User: My target is sporulation initiation phosphotransferase B from Bacillaceae. How does this minibinder sit on it?

Target: MMEKRWTIVEALRHSRHDWLNKIQLIKGNLSLKRIDRVNEIIQQIIIEAENETKLTNLQTERLAELLMTYHWQARHIQLEYEVLGEPRSLHAYDHMLATWCQRFLHMLEECSSPHVENYVTITIDLTENDMRLFVDYRGMLHEIEMVKQWIQKHSQYDAFTICEHAIHEHELTICAIIHLVE

Starting design: GPDYDRFSHDFLRDYRAAHGPDASIFQARLAFFAEVRRQFPEATRLDIRILRRLFFKERRVDFGQ

Modelled complex:
């Protein structure tokens, strides 16, 4: 499959662009005296940094690169991620998780309308014995039968199992699980 | 802003009481956000993110393992 390999300089350029955009957004809202909006922007930045830290601590380099750089490629889907629960290594599952997420996002890009705002949140929820991955999509699906078929085809992938899902025109939710070893 | 901590705690306590110890986490999450939309129709994207984090925090307490 298609993997974008970022040089260090490319990644640093994108990272600089990202934080400059955040600073400009803060400056703009300050000049308009929108202090409540400034506080919201700052809180969002803090949460994103916390999630980034937790993601990079999972020892999943391929998954971390995929999720952290997704927005650099100007796609019509807005991706957020959350990493919750007790830290532990997911190194053994990195390739599997990165591959599944990459294929899922590609499918979602093909099946969702670019004419509305499309939001997807991927939540990694760690417990003592399990890792659960939740997908919450909100937007507009114009190829619902393709989404159903994709989910059936990808419902079991090595240790990764989709245990529940719900598909609607404007909303897609998935829960998947890995029973962790050790 | 709104008291999301109390809302999330009360919802999951009541949901577990109504659905028992074998309640589906997936279904609880769907019901939770349906209720969020009813009670907080003006919730921002940040609010939804906070509520998601609270749901998973309370889930660990109320549903156990």
């Amino acid at each position: 499959m298609m993997e974008k390999r970022w040089t260090i300089v490319e990644a640093l350029r994108h990272s600089r662009h990202d934080w400059l955009n955040k600073i400009q957004l803060i400056k703009g809202n300050l000049s308009l005296k929108r202090i409540d909006r400034v506080n919201e922007i700052i809180q969002q930045i803090i949460i994103e940094a916390e999630n980034e830290t937790k993601l990079t601590n999972l020892q999943t380099e391929r998954l971390a690169e995929l999720l952290m750089t997704y927005h650099w490629q100007a796609r019509h889907i807005q991706l957020e991620y959350e990493v919750l629960g007790e830290p532990r290594s997911l190194h053994a599952y990195d390739h599997m998780l990165a591959t599944w997420c990459q294929r899922f996002l590609h499918m979602l890009e093909e099946c969702s309308s670019p004419h509305v705002e499309n939001y997807v949140t991927i939540t990694i929820d760690l417990t003592e014995n399990d890792m659960r991955l939740f997908v919450d999509y909100r937007g507009m699906l114009h190829e619902i039968e393709m989404v159903k078929q994709w989910i059936q085809k990808h419902s079991q992938y090595d240790a990764f199992t989709i245990c529940e899902h719900a598909i609607h025109e404007h909303e897609l939710t998935i829960c998947a699980i890995i029973h962790l070893v050790e | 802003g709104p008291d999301y901590d109390r809302f999330s705690h009360d919802f999951l306590r009541d949901y577990r009481a109504a659905h028992g110890p074998d309640a589906s986490i997936f279904q609880a999450r769907l019901a939770f956000f349906a209720e969020v939309r009813r009670q907080f129709p003006e919730a921002t994207r940040l609010d939804i993110r906070i509520l998601r984090r609270l749901f998973f925090k309370e889930r660990r307490v109320d549903f156990g393992q």

Advisor: It lies across the target's strands and a neighbouring helix, a largely acidic surface. On binder helix 2, Phe26 nestles among target Glu164, His165, Ala166, Thr173, Ile174 and Cys175. Binder helix 3 offers arginines to target Glu50, Glu80, Glu82 and Asp125. All structures and outcomes here are computed, with no experimental confirmation.

User: Binder Arg45 and Arg49 form salt bridges with target Glu80 and Glu82, respectively. Does Arg45→Tyr with Arg49→Gln make the binder less effective?

Advisor: Yes, predicted binding is far weaker. Both new residues hydrogen-bond to target Glu80, but the salt bridges are gone. Neutral groups probably serve this acidic patch poorly, though the pair doesn't reveal each mutation's share.

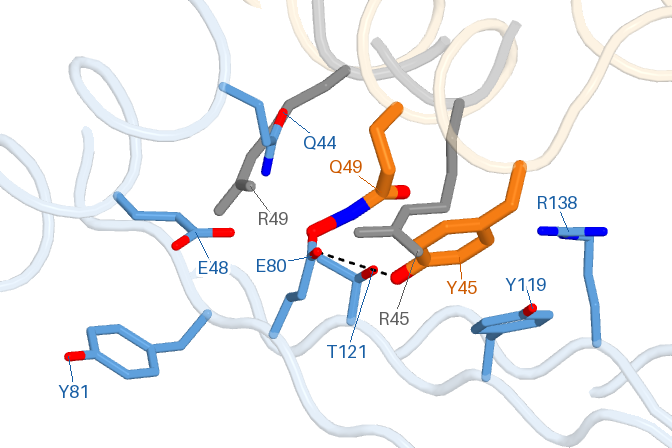
Arg45→Tyr and Arg49→Gln near target Glu80, Tyr81 and Tyr119, with old side chains gray, new ones orange and target residues blue. The close-ups each come from a single predicted structure, whose polar contacts are dashed; the text goes by what most predictions agree on, which may be fewer bonds.

User: Binder Arg53 rests on target Ile47 and pairs with Glu50 and Glu82. How would a variant differing only by Arg53→His compare?

Advisor: Its predicted affinity is much lower. Histidine only grazes target Leu84. Shorter and mostly uncharged, it is probably unable to span the two glutamates.

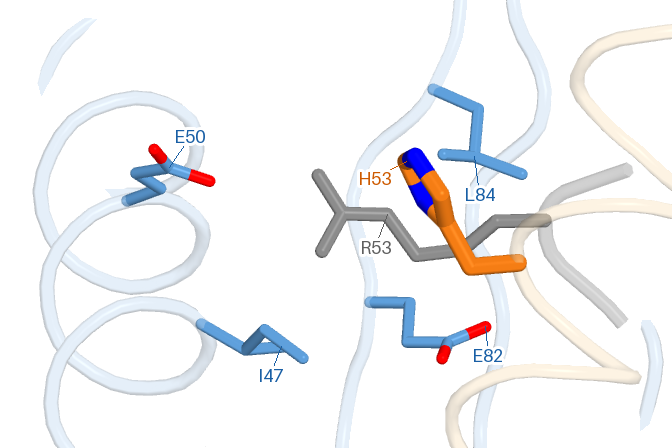
Arg53→His with target Ile47, Glu50, Glu82 and Leu84.

User: Binder Arg60 forms a salt bridge with target Asp125. Should I expect Arg60→Asn to leave binding intact?

Advisor: Yes, about intact in the prediction. Asparagine finds no lasting partner, while binder Thr44 gains a hydrogen bond to target Glu40. The bridge seems dispensable, perhaps because binder Arg59 also pairs with that aspartate. The starting design remains the best design so far.

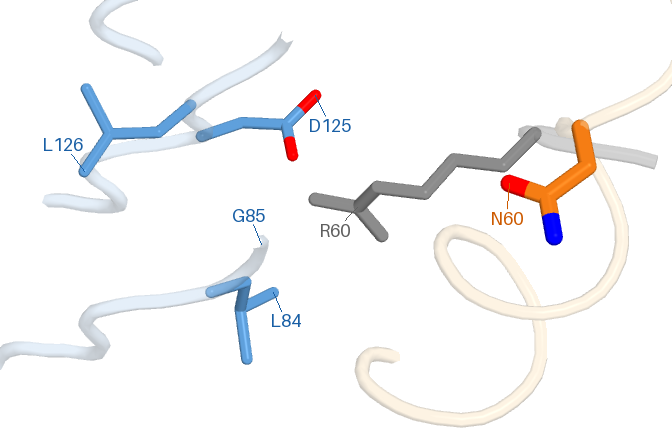
Arg60→Asn with target Leu84, Gly85 and Asp125.

User: I only have budget for improvements. Binder Arg52 leans on target Thr121; does Arg52→Gln qualify?

Advisor: It doesn't; computed binding is flat. Glutamine hydrogen-bonds to target Thr123 instead, plausibly an even trade.

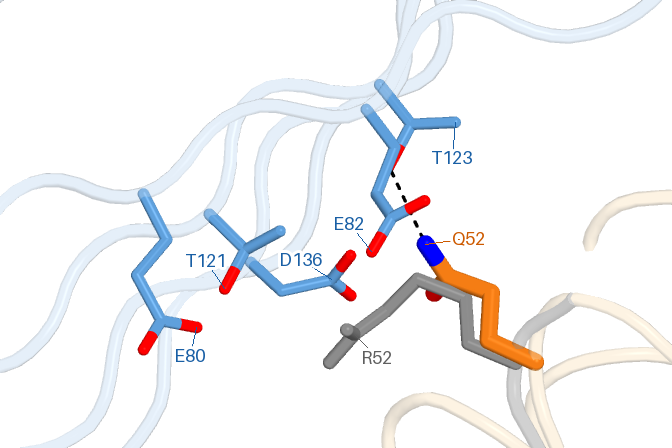
Arg52→Gln with target Thr121, Thr123 and Asp136.

User: Besides its bridge to target Glu82, binder Arg49 touches target Ile47 and Glu80 and hydrogen-bonds to the Tyr81 backbone. What would you expect from Arg49→Pro?

Advisor: Much weaker predicted binding. That network shrinks to a faint contact with target Glu82. Proline also lacks a backbone amide hydrogen, so it may distort helix 3.

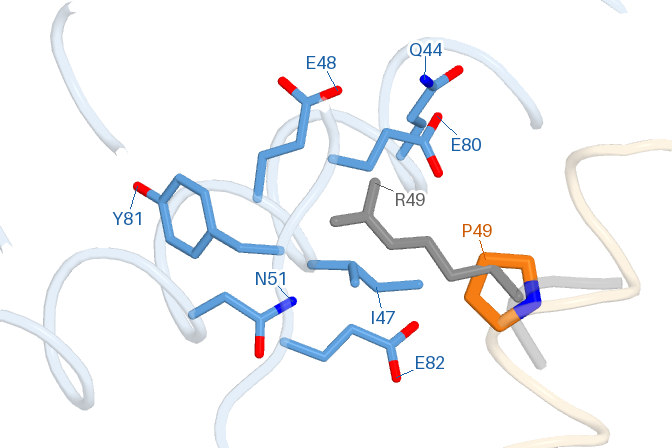
Arg49→Pro with target Ile47, Glu80, Tyr81 and Glu82.

User: Binder Leu46 lies against Glu40, Gln43 and Gln44 on the target's helix. Does Leu46→Pro make it bind less well?

Advisor: Yes, modelled binding weakens. Proline just brushes target Gln44, and binder Arg49 loses its contacts with target Ile47 and the Tyr81 backbone. The disturbance seems to spread along the binder's helix.

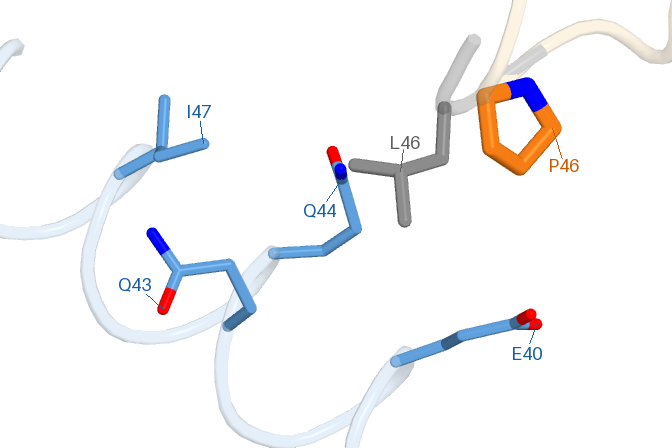
Leu46→Pro with target Glu40, Gln43, Gln44 and Ile47.

User: Binder Arg29 touches target Phe134 and pairs with Asp136, while binder Arg60 pairs with target Asp125. Imagine Arg29→Val with Arg60→Lys. How does affinity compare?

Advisor: It is predicted to be lower. Valine contacts target Phe134 and Cys175, but both bridges vanish. Binder Phe26 also shifts away from target His165 and Ala166, and binder Ser24 loses its hydrogen bond to target Glu164. Since position 60 tolerates asparagine, valine is the likelier cause, though it isn't tested alone.

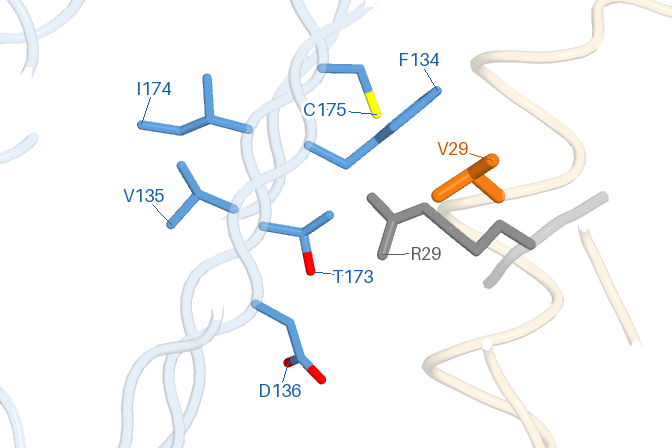
Arg29→Val with target Phe134, Asp136 and Cys175.

User: Back to binder Arg53, between target Glu50 and Glu82. Would Arg53→Tyr leave binding intact or change it?

Advisor: Change it for the worse, the prediction says. Tyrosine skims target Leu84 and replaces neither bridge. As with histidine, a ring appears to be no substitute for a long, positive side chain.

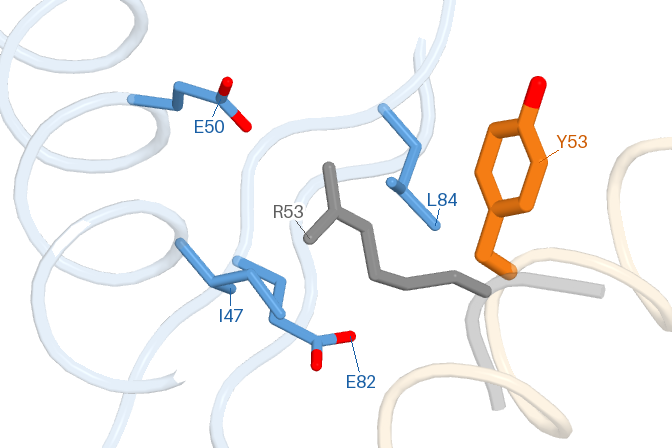
Arg53→Tyr with target Ile47, Glu50, Glu82 and Leu84.

User: Binder Arg49 sits against target Glu80 and Glu82. Is Arg49→Glu worth my budget?

Advisor: No, predicted binding drops sharply. Glutamate still touches target Ile47, but loses the bridge and backbone hydrogen bond and puts negative charge beside target Glu80. Repulsion probably compounds the lost attraction.

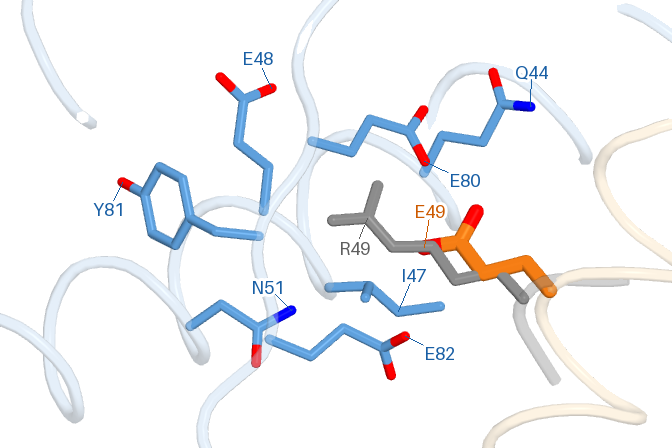
Arg49→Glu with target Ile47, Glu80, Tyr81 and Glu82.

User: Binder Phe56 covers target Leu84, Thr123, Asp125 and Phe134. What might Phe56→Tyr do alongside Arg53→Leu, at the position bridging target Glu50 and Glu82?

Advisor: The pair is expected to weaken binding. Tyrosine keeps most of the ring's contacts, whereas leucine loses both bridges and hardly reaches target Leu84. Lost charge would fit the other position 53 variants, but tyrosine may contribute.

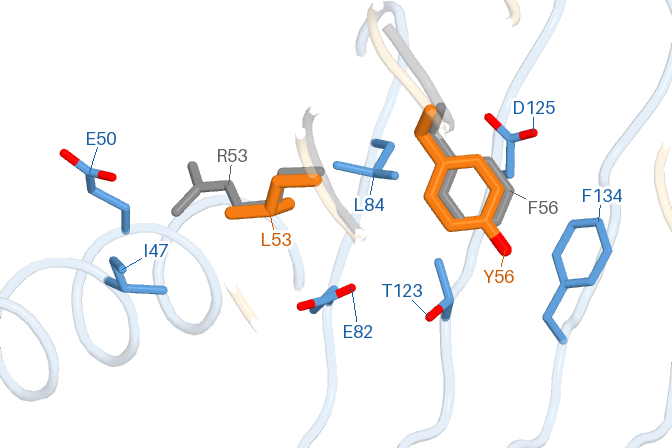
Arg53→Leu and Phe56→Tyr with target Glu50, Glu82, Leu84 and Phe134.

User: Does Arg29→Pro, at the binder's contact with target Phe134 and Asp136, make it less effective?

Advisor: Yes, far less in the prediction. The binder can't be placed reliably, so there are no new contacts to interpret. Proline may disrupt helix 2 as well as removing the charge.

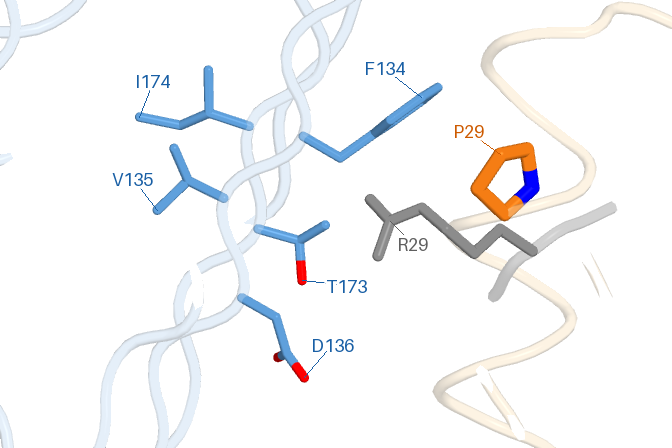
Arg29→Pro with target Phe134, Asp136 and Thr173.

User: Binder Arg45 meets target Glu80 and Tyr119, and binder Arg52 meets target Thr121. How would a variant with Arg45→Thr and Arg52→Lys compare?

Advisor: Its computed affinity is far lower. Threonine makes only glancing contact with target Gln44 and Glu80. Lysine pairs with target Glu82, while binder Arg49 loses its bridge there and its bond to the target's Tyr81 backbone. Lysine may be competing with that arginine, but either mutation could drive the loss.

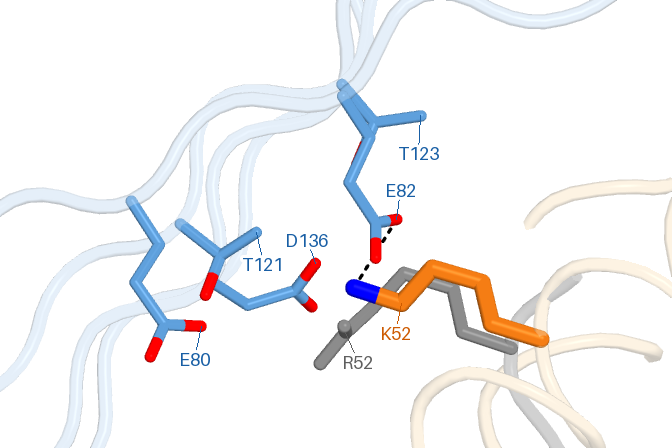
Arg52→Lys with target Glu80, Glu82 and Thr121.

User: Binder Arg59 pairs with target Asp125 and lies close to target Arg132. Does Arg59→Lys qualify for my budget?

Advisor: It qualifies; predicted binding goes up. Lysine keeps the bridge without crowding target Arg132, which probably eases repulsion. Binder Arg52 also gains a bridge to target Asp136, and binder Thr44 a hydrogen bond to target Glu40. This becomes the best design so far.

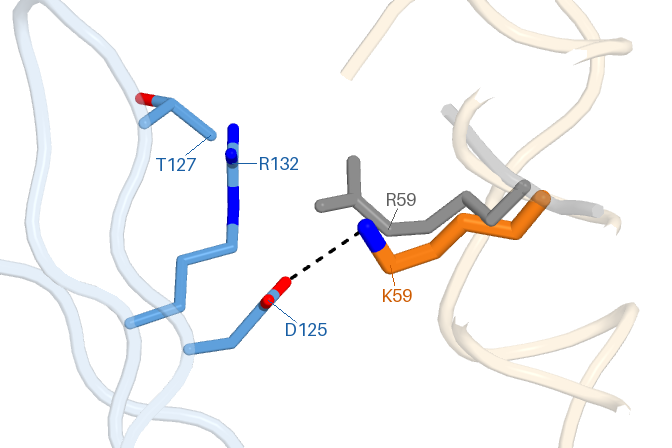
Arg59→Lys with target Asp125, Thr127 and Arg132.

User: In that design, binder Ser8 has no stable target contact and Lys59 pairs with target Asp125. What would you expect from Ser8→Ala with Lys59→Trp?

Advisor: Stronger predicted binding, so both are carried forward. Alanine makes no steady contact either, and tryptophan gives up the bridge, only brushing target Arg132. Binder Ile25 and Gln27 gain contacts with target Phe134 and Glu164, respectively, while binder Arg52 loses its new bridge. These contacts don't clearly explain the gain. Alanine may stabilize helix 1, but neither mutation can be credited alone.

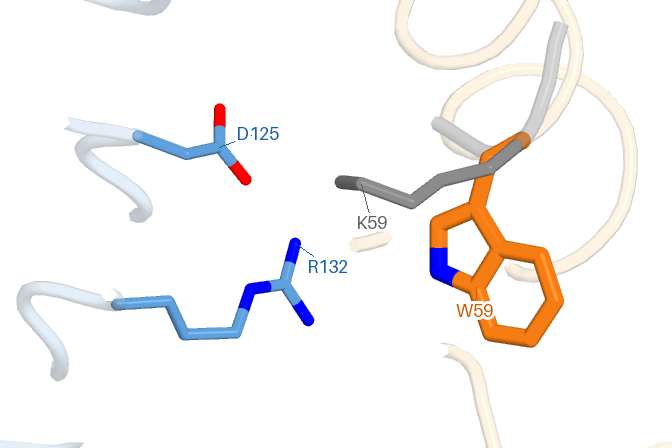
Lys59→Trp with target Asp125 and Arg132.

User: Binder Leu30 rests on target Thr173. Does Leu30→Gln weaken the best design so far?

Advisor: No, it is predicted to bind about equally well. Glutamine lightly touches target Ala166 and Thr173, suggesting that leucine's packing adds little. Leucine stays.

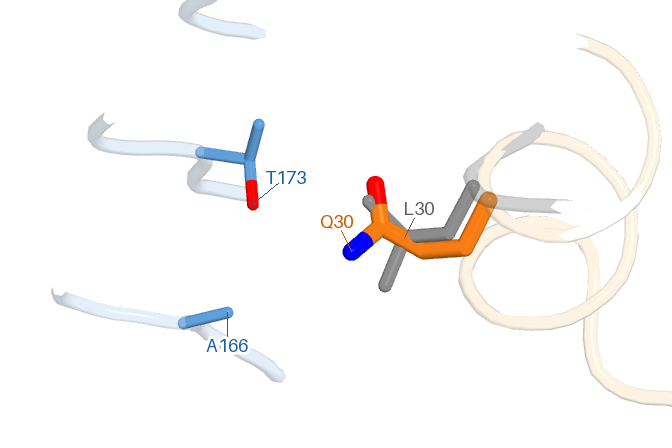
Leu30→Gln with target Ala166 and Thr173.

User: Binder Glu42 is in a loop, with no persistent target contact. Imagine changing only Glu42→Gly. How does affinity compare?

Advisor: Modelled affinity is roughly unchanged, probably because glycine doesn't engage the target either. The mutation isn't kept.

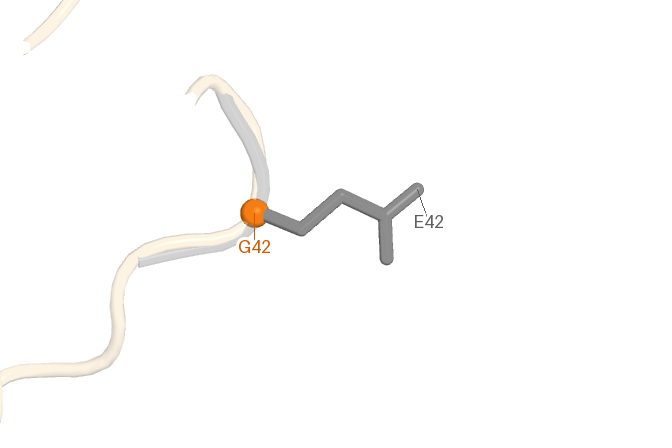
Glu42→Gly, with no target residue near enough to draw.

User: Binder Phe26 sits in the patch around target His165 and Cys175, and binder Phe56 covers target Leu84, Thr123 and Phe134. Should Phe26→Leu with Phe56→Gln leave binding intact?

Advisor: No, predicted binding worsens. Leucine keeps most contacts but loses target Ala166. Glutamine loses target Thr123, though it hydrogen-bonds to Asp125. Broad rings probably cover these strands better, but the pair doesn't show which matters more.

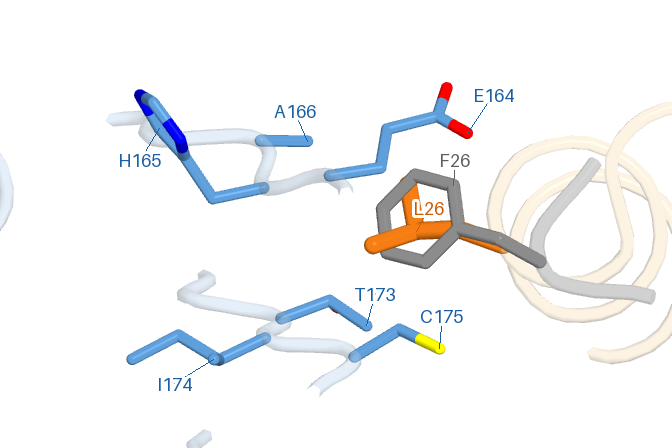
Phe26→Leu with target Glu164, His165, Ala166, Thr173 and Cys175.

User: Binder Arg29 lies on target Phe134 and pairs with Asp136. Should I expect Arg29→Lys to change binding?

Advisor: Yes, for the better in the prediction, and it is kept. Lysine preserves both interactions, and binder Arg52 regains its bridge to target Asp136. Unlike valine or proline, lysine retains the charge, and its smaller tip may let two binder residues share that aspartate.

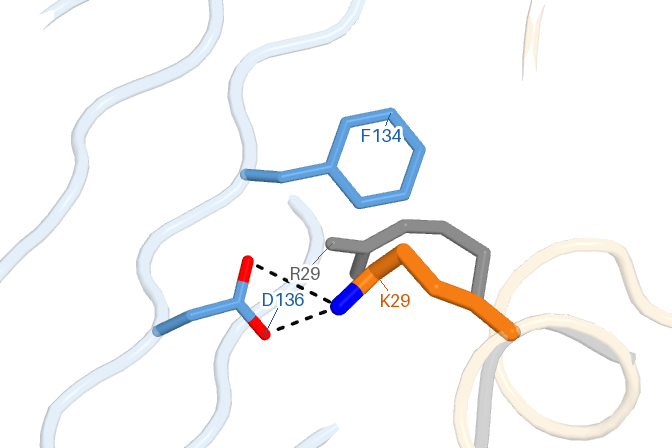
Arg29→Lys with target Phe134 and Asp136.

User: Which design is best overall?

Advisor: The one carrying Ser8→Ala, Arg29→Lys and Arg59→Trp, the last reached by way of lysine. Its predicted binding is far better than the starting design's, and its interface is modelled with confidence.

Final design: GPDYDRFAHDFLRDYRAAHGPDASIFQAKLAFFAEVRRQFPEATRLDIRILRRLFFKEWRVDFGQ

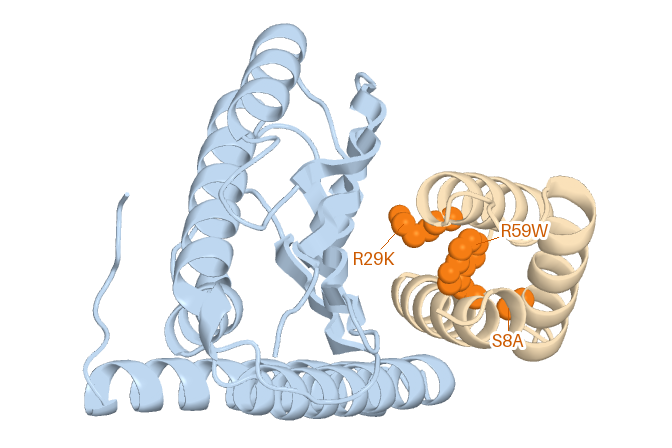
The final complex, with the target pale blue, the binder pale orange and the changed binder side chains Ala8, Lys29 and Trp59 as orange spheres.

User: What does this target want from a binder?

Advisor: The predictions favor long, positive side chains facing target Glu50, Glu80 and Glu82. The evidence is clearest for binder Arg49 and Arg53, while Arg45 is supported only by paired mutations. At binder position 29, they favor a positive residue that lies on target Phe134 and reaches Asp136, with lysine ahead of arginine.

Around those charges, they favor keeping binder Leu46 against the target's helix and, judging from paired mutations, Phe26 and Phe56 on its strands. Not every salt bridge matters: binder position 60 can lose its bridge, and position 59, beside target Arg132, does better with lysine than arginine, and better again with tryptophan when Ala8 accompanies it. Binder positions 30, 42 and 52 each tolerate the single mutation tried.

The predictions argue against proline in the contacting helices, negative charge beside target Glu80, and neutral replacements for the arginines that reach target Glu82.